A nanobody against ribosomal protein bS6

A tryptophan on a β-strand was the landmark of this site, with a methionine-centered hydrophobic patch and a glutamate nearby. The target was small ribosomal subunit protein bS6 from an unclassified Candidatus Omnitrophota bacterium, and the binder a 121-residue nanobody. All structures and outcomes here were computed, and none was measured.

Target: MKTENYEAMFIIKPDLEAGEKKKAIDLISDAITKDGGSIKDSAEWGKHRLAYKIKRFNDGLYILTHFNMPKDKVDKIKKIYNLNENILKTLIIIDENVTPSPQKTI

Starting nanobody: QVQLQESGGGLVQAGGSLRLSCAASGRTSSIKTLGWFRQAPGTEREFVAAIFVNFDLPYYADSVKGRFTISIDKAKNTVYLQMNSLKPEDTAVYYCAANLYYTRGGDYDYWGQGTQVTVSS

This is the structural model for those sequences.
């Protein structure tokens, strides 16, 4: 099997209107599921001060997502996210912890 | 399997600054979050700040946002809390905590012994 477990932090613009926020969040999940991935969990951590300015923003809305996906599709979703102007930063790393976290603290 | 040792507490005047350190040892490569909590007498322990170790991304309680800065030196397995513009309400025992999972609450597996911070008026 060529799938892998991932953990990702997405930082989106902090002041999106509700419709645009929903579109950005839906794009995050849809890109994963469209190419054979599945979402294990996703949680908004809220708006937080960035360590440094990104695209003129000092704050961002943090979204932590755990997902499983074919390894050969991860670069594709990274490209999709990079092209979206409302996604300030995408960090995707392999989730090497085989004991999943059931944390749903929002 | 993870040991945490805090240092840097003390007495400071209101408006002053203090820097706390927490050295982690043991199975440090499995740590997902490192954080700081505090407890004043007669209160429950409350979240102060944490960092998502693998992402190098901090997260703060509203009460300390803009005044406190958490950072990590991965080579030393040490997390820091820079506390500026201190208020008497910041007086507490500060605890370092580590977890092998991502969490926002006080559900951490490993705890230090605490260090006292006292802010006088």
């Amino acid at each position: 099997m060529k799938t892998e477990n991932y953990e990702a932090m997405f930082i989106i613009k902090p002041d999106l209107e509700a419709g645009e926020k929903k579109k950005a969040i839906d794009l995050i999940s849809d890109a994963i599921t469209k190419d054979g991935g599945s979402i294990k969990d996703s949680a908004e951590w809220g708006k937080h001060r960035l360590a440094y300015k990104i695209k003129r923003f000092n704050d961002g809305l943090y979204i932590l997502t755990h997902f499983n996906m074919p390894k050969d599709k991860v670069d594709k979703i990274k490209k999709i996210y990079n092209l979206n102007e409302n996604i300030l930063k995408t960090l995707i790393i392999i989730d090497e912890n085989v004991t999943p976290s059931p944390q749903k603290t929002i | 399997q993870v040991q945490l040792q805090e240092s840097g507490g003390g007495l400071v005047q209101a408006g002053g600054s203090l820097r706390l350190s927490c050295a982690a040892s043991g199975r440090t490569s499995s740590i997902k979050t490192l954080g700081w909590f505090r407890q004043a007498p007669g209160t429950e322990r409350e979240f102060v700040a944490a960092i998502f170790v693998n992402f190098d991304l901090p997260y703060y309680a509203d009460s300390v946002k803009g005044r406190f800065t958490i950072s990590i030196d991965k080579a030393k397995n040490t997390v820091y809390l820079q506390m500026n513009s201190l208020k008497p309400e910041d007086t507490a025992v500060y605890y370092c905590a580590a977890n092998l999972y991502y969490t926002r609450g006080g559900d951490y597996d490993y705890w230090g012994q605490g260090t006292q911070v006292t802010v006088s008026s």

Residues are numbered sequentially along each chain. At the outset, the binder's CDR2 covered the target's M9 patch, CDR2 and CDR3 both touched the tryptophan, W45, and CDR1 reached the glutamate, E7. Each step altered the template, meaning the best design so far.

Following G105→P in CDR3, predicted binding was enhanced. Glycine had made no steady contact, whereas proline packed on the target's W45 and may have stiffened the loop. The pose also shifted: the binder's F52 gained target Y62, while its K32 lost salt bridges to target E7 and D95. This became the template.

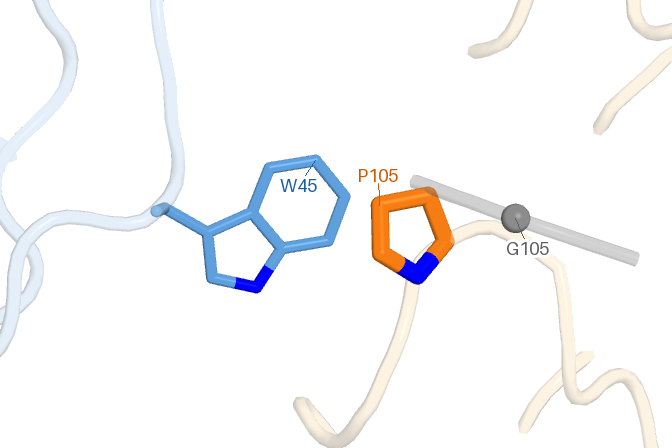
G105→P beside target W45, with the old binder laid onto the new pose, the old residue gray, the new orange and the target blue. Each close-up shows one of several predicted models, with close polar atoms joined by dashes; the text follows the consensus of the predictions, so the two can differ.

With T103→S in CDR3, the target was expected to be bound about as well as before. Threonine had only grazed target W45, and serine held no steady contact. The binder's Y101 gained a hydrogen bond to target E7 while its N54 and Y102 lost theirs. The template stayed.

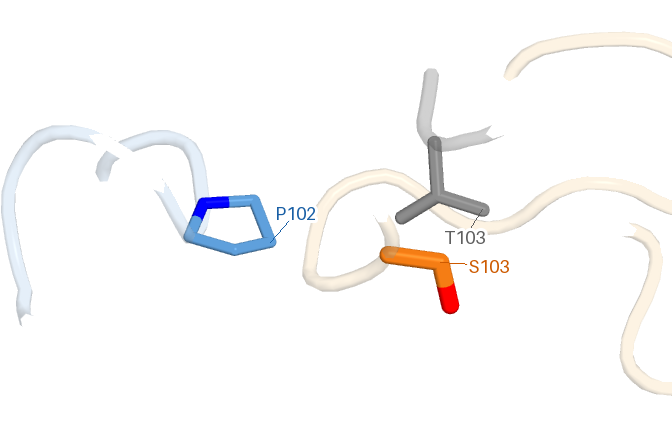
T103→S, shown with target P102.

F52→L/F55→G in CDR2 greatly weakened predicted binding. The binder's F52 had packed on target M9, W45 and Y62, and its F55 on E7, A8, M9, L64, L91 and I93. The variant could not be placed reliably, probably because so much nonpolar surface was gone, though neither swap can be blamed alone.

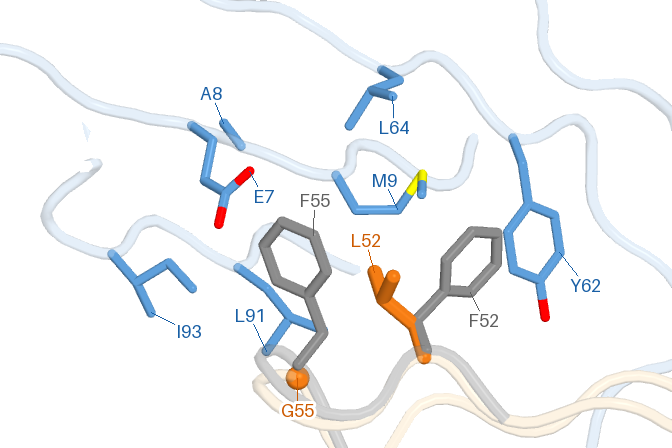
F52→L/F55→G laid onto the template's pose, with target E7, M9, Y62, L91 and I93.

Next to the template, the F55→L variant was predicted to bind worse. Leucine kept target M9, L91 and I93 but no longer reached E7, A8 or L64, and the neighboring binder N54 lost its hydrogen bond to E7. A broad, flat ring apparently covered this stretch of sheet better.

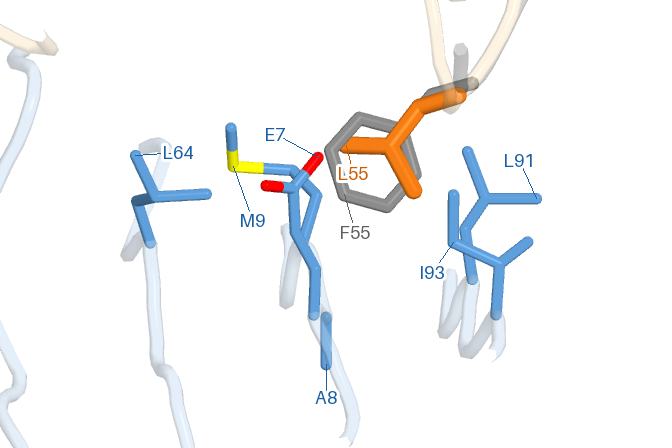
F55→L among target E7, A8, M9, L64, L91 and I93.

After K32→H/Y59→S, modelled binding was reduced. In CDR1, histidine brushed target E7 much as lysine had. In CDR2, tyrosine had packed on target H48, which serine scarcely reached. The pose moved and the binder's Y102 lost its hydrogen bond to E7, so the missing ring was only one possible cause.

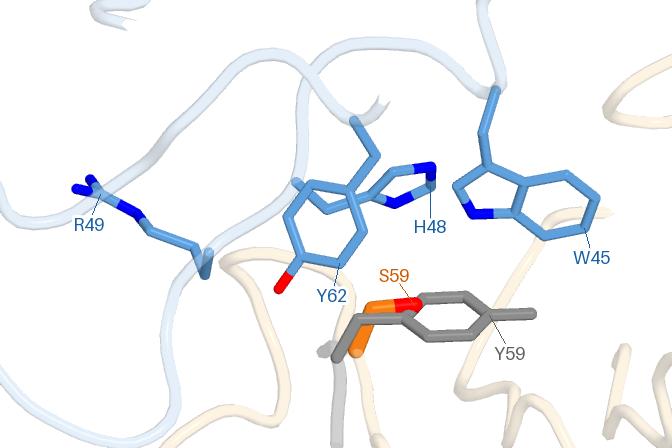
Y59→S near target W45, H48, R49 and Y62.

With F52→Y, the target was predicted to be held less well than by the template. Both rings packed on target M9, W45 and Y62, so the contacts did not explain the loss. Perhaps the added hydroxyl was costly to bury in such nonpolar surroundings.

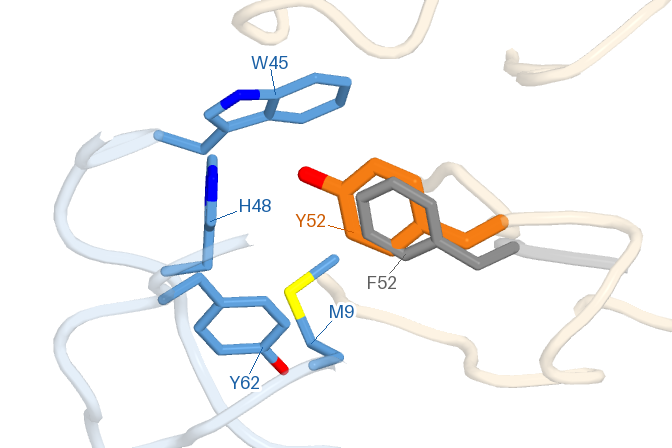
F52→Y with target M9, W45, H48 and Y62.

P105→A had little effect on predicted binding. Alanine only skimmed target W45, where proline had packed, and the binder's Y59 gained a hydrogen bond to that tryptophan. Proline was retained, although its ring seemed dispensable.

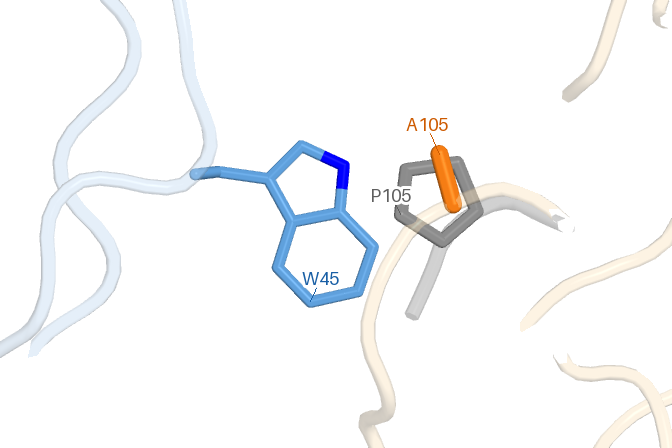
P105→A beside target W45.

Compared with the template, the F52→W/L57→G variant was computed to bind far worse. The binder's L57, in CDR2, had packed on target M9, I11, Y62 and L91, and F52 shared M9 and Y62 with it. No convincing pose emerged. Tryptophan may have crowded the patch, glycine may have left it uncovered, or both.

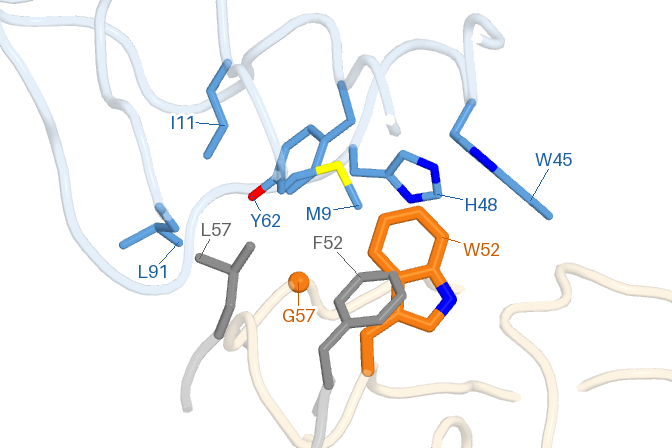
F52→W/L57→G with target M9, I11, W45, Y62 and L91.

Following L57→D, predicted binding fell sharply. Leucine's packing on target M9, I11, Y62 and L91 gave way to an uncertain pose. A short, charged side chain presumably could neither cover this greasy surface nor shed its water cheaply.

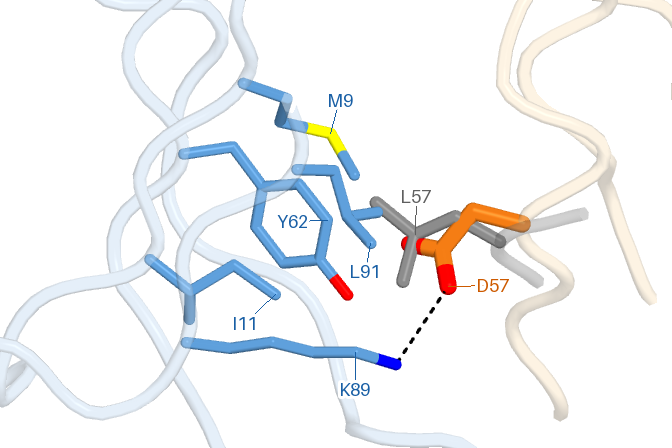
L57→D with target M9, I11, Y62, K89 and L91.

With F52→Y/Y101→D, the target was expected to be bound far less well. The binder's Y101, in CDR3, had rested on target P100, and the variant found no dependable pose. Since F52→Y alone had cost less, removing this ring or adding a charge probably deepened the loss.

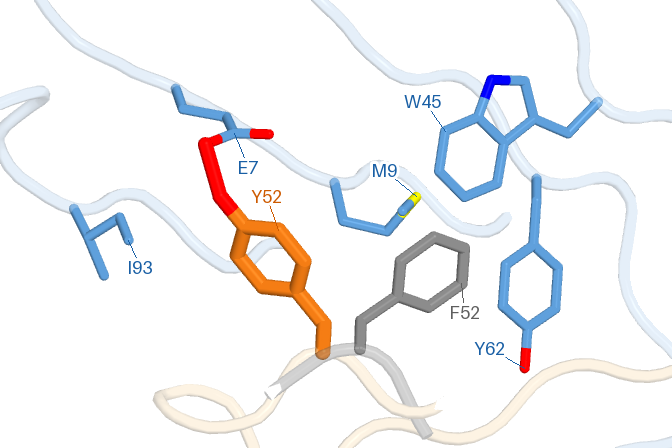
F52→Y with target E7, M9, W45, Y62 and I93.

T33→N/L57→Y improved predicted binding. In CDR1, asparagine packed on target W45, where threonine had lacked a steady contact. Tyrosine kept leucine's hold on target M9, I11 and Y62 and traded L91 for K89. The binder's K32 also regained its salt bridge to target E7, and its Y59 hydrogen-bonded to W45. The swaps' shares could not be separated, and both entered the template.

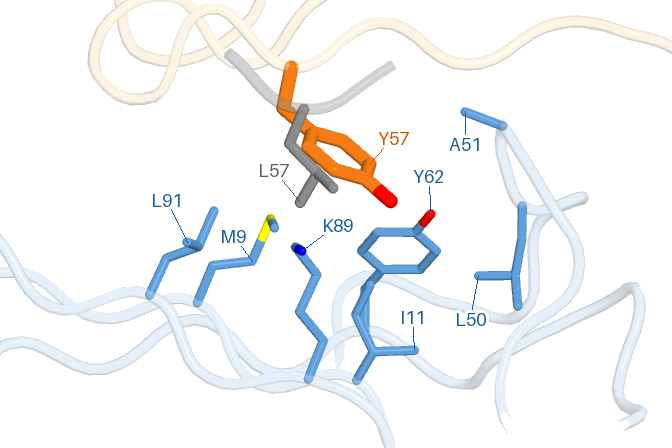
L57→Y with target M9, I11, Y62, K89 and L91.

Against this new template, the F55→I/N99→T variant was predicted to bind far worse. Isoleucine kept the ring's contacts except target A8, and in CDR3 threonine packed on target W45 as asparagine had. Such small changes hardly explained the drop, although it agreed with the earlier preference for phenylalanine at binder position 55.

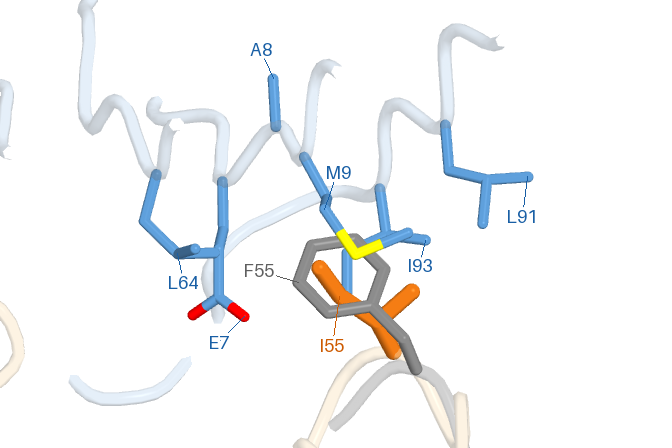
F55→I among target E7, A8, M9, L64, L91 and I93.

Following P105→L/G106→F, modelled binding was greatly reduced. Proline had by now lain against target A43, E44 and W45, with glycine just brushing W45. The variant had no trustworthy pose. Two bulky residues may not have fitted where CDR3 ran so close to the strand.

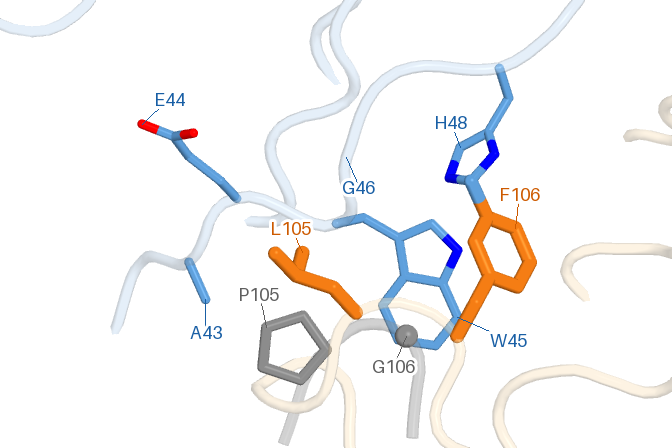
P105→L/G106→F with target A43, E44, W45, G46 and H48.

With Y57→F/P105→N, the target was predicted to be bound about equally well. Phenylalanine kept tyrosine's partners and added target Y52 and L91. Asparagine made only glancing contact with target E44 and W45, while the binder's Y108 came to pack on W45. Unless the swaps offset each other, neither the hydroxyl nor the proline was essential. The template was unchanged.

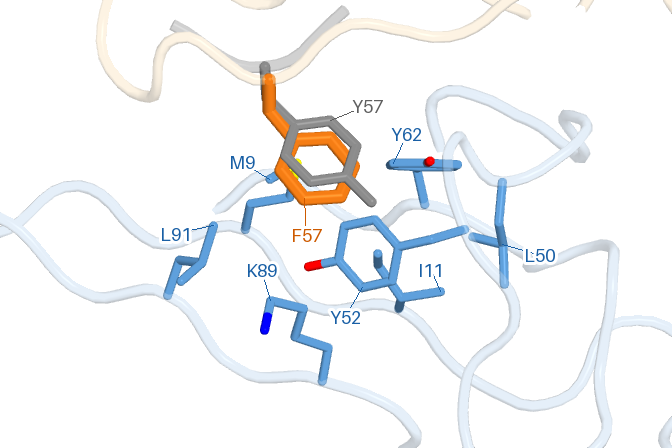
Y57→F with target M9, I11, Y52, Y62, K89 and L91.

N54→S/Y59→K in CDR2 severely weakened predicted binding. Asparagine had hydrogen-bonded to target E7, and tyrosine had hydrogen-bonded to target W45 while packing on H48. The variant's placement was unreliable. Serine may have been too short, and lysine may have sat poorly near target R49.

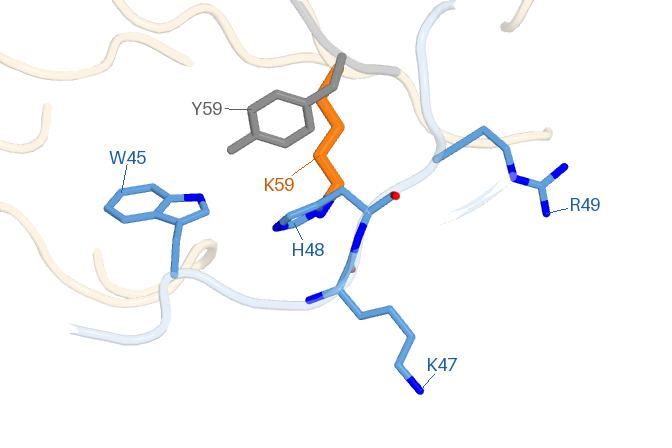
Y59→K laid onto the template's pose, with target W45, K47, H48 and R49.

Next to the template, the S29→N/G106→E variant was predicted to bind better. In CDR1, serine had only approached target N97, whereas asparagine made a backbone hydrogen bond with it. Glutamate had no steady partner, but CDR3 resettled: its T103 gained target A43, its Y102 left W45 and its P105 left E44. Either swap could have been responsible, and both were kept.

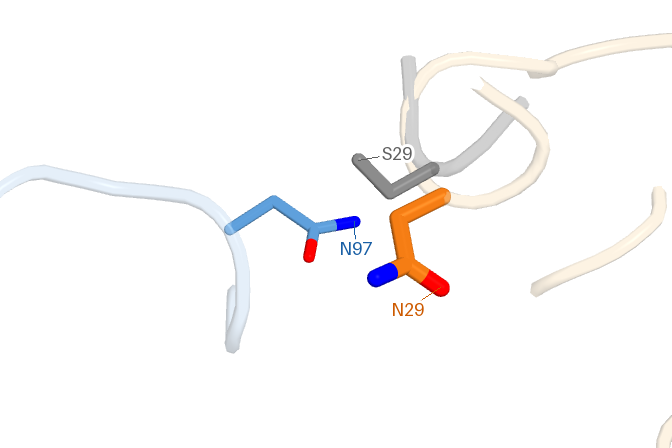
S29→N beside target N97.

That design, S29→N/T33→N/L57→Y/G105→P/G106→E relative to the start, was the best overall, with a confidently modelled interface and far better predicted binding.

Final nanobody: QVQLQESGGGLVQAGGSLRLSCAASGRTNSIKNLGWFRQAPGTEREFVAAIFVNFDYPYYADSVKGRFTISIDKAKNTVYLQMNSLKPEDTAVYYCAANLYYTRPEDYDYWGQGTQVTVSS

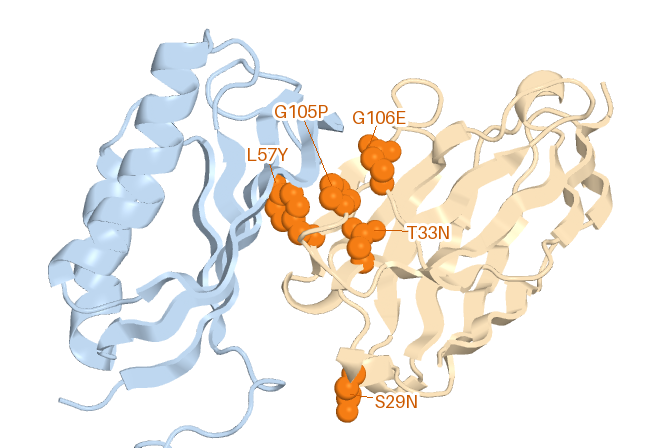
The final complex, with the target pale blue, the binder pale orange and side chains that differ from the start as orange spheres.

The predictions favored a nonpolar CDR2 core over the target's M9 patch: phenylalanine at binder positions 52 and 55, and a large hydrophobic residue, possibly best an aromatic one, at 57. Around target W45 they favored the binder's Y59, N33 and N99, each varied only in pairs, and a compact non-glycine residue at 105. Target E7 was met by a charged or hydrogen-bonding rim of binder K32, N54 and Y102, and target N97 by binder N29. The changes to avoid were a hydroxyl at binder position 52, a smaller side chain at 55, an acid at 57 and, less certainly, loss of the rings at 59 and 101 or bulk at both 105 and 106.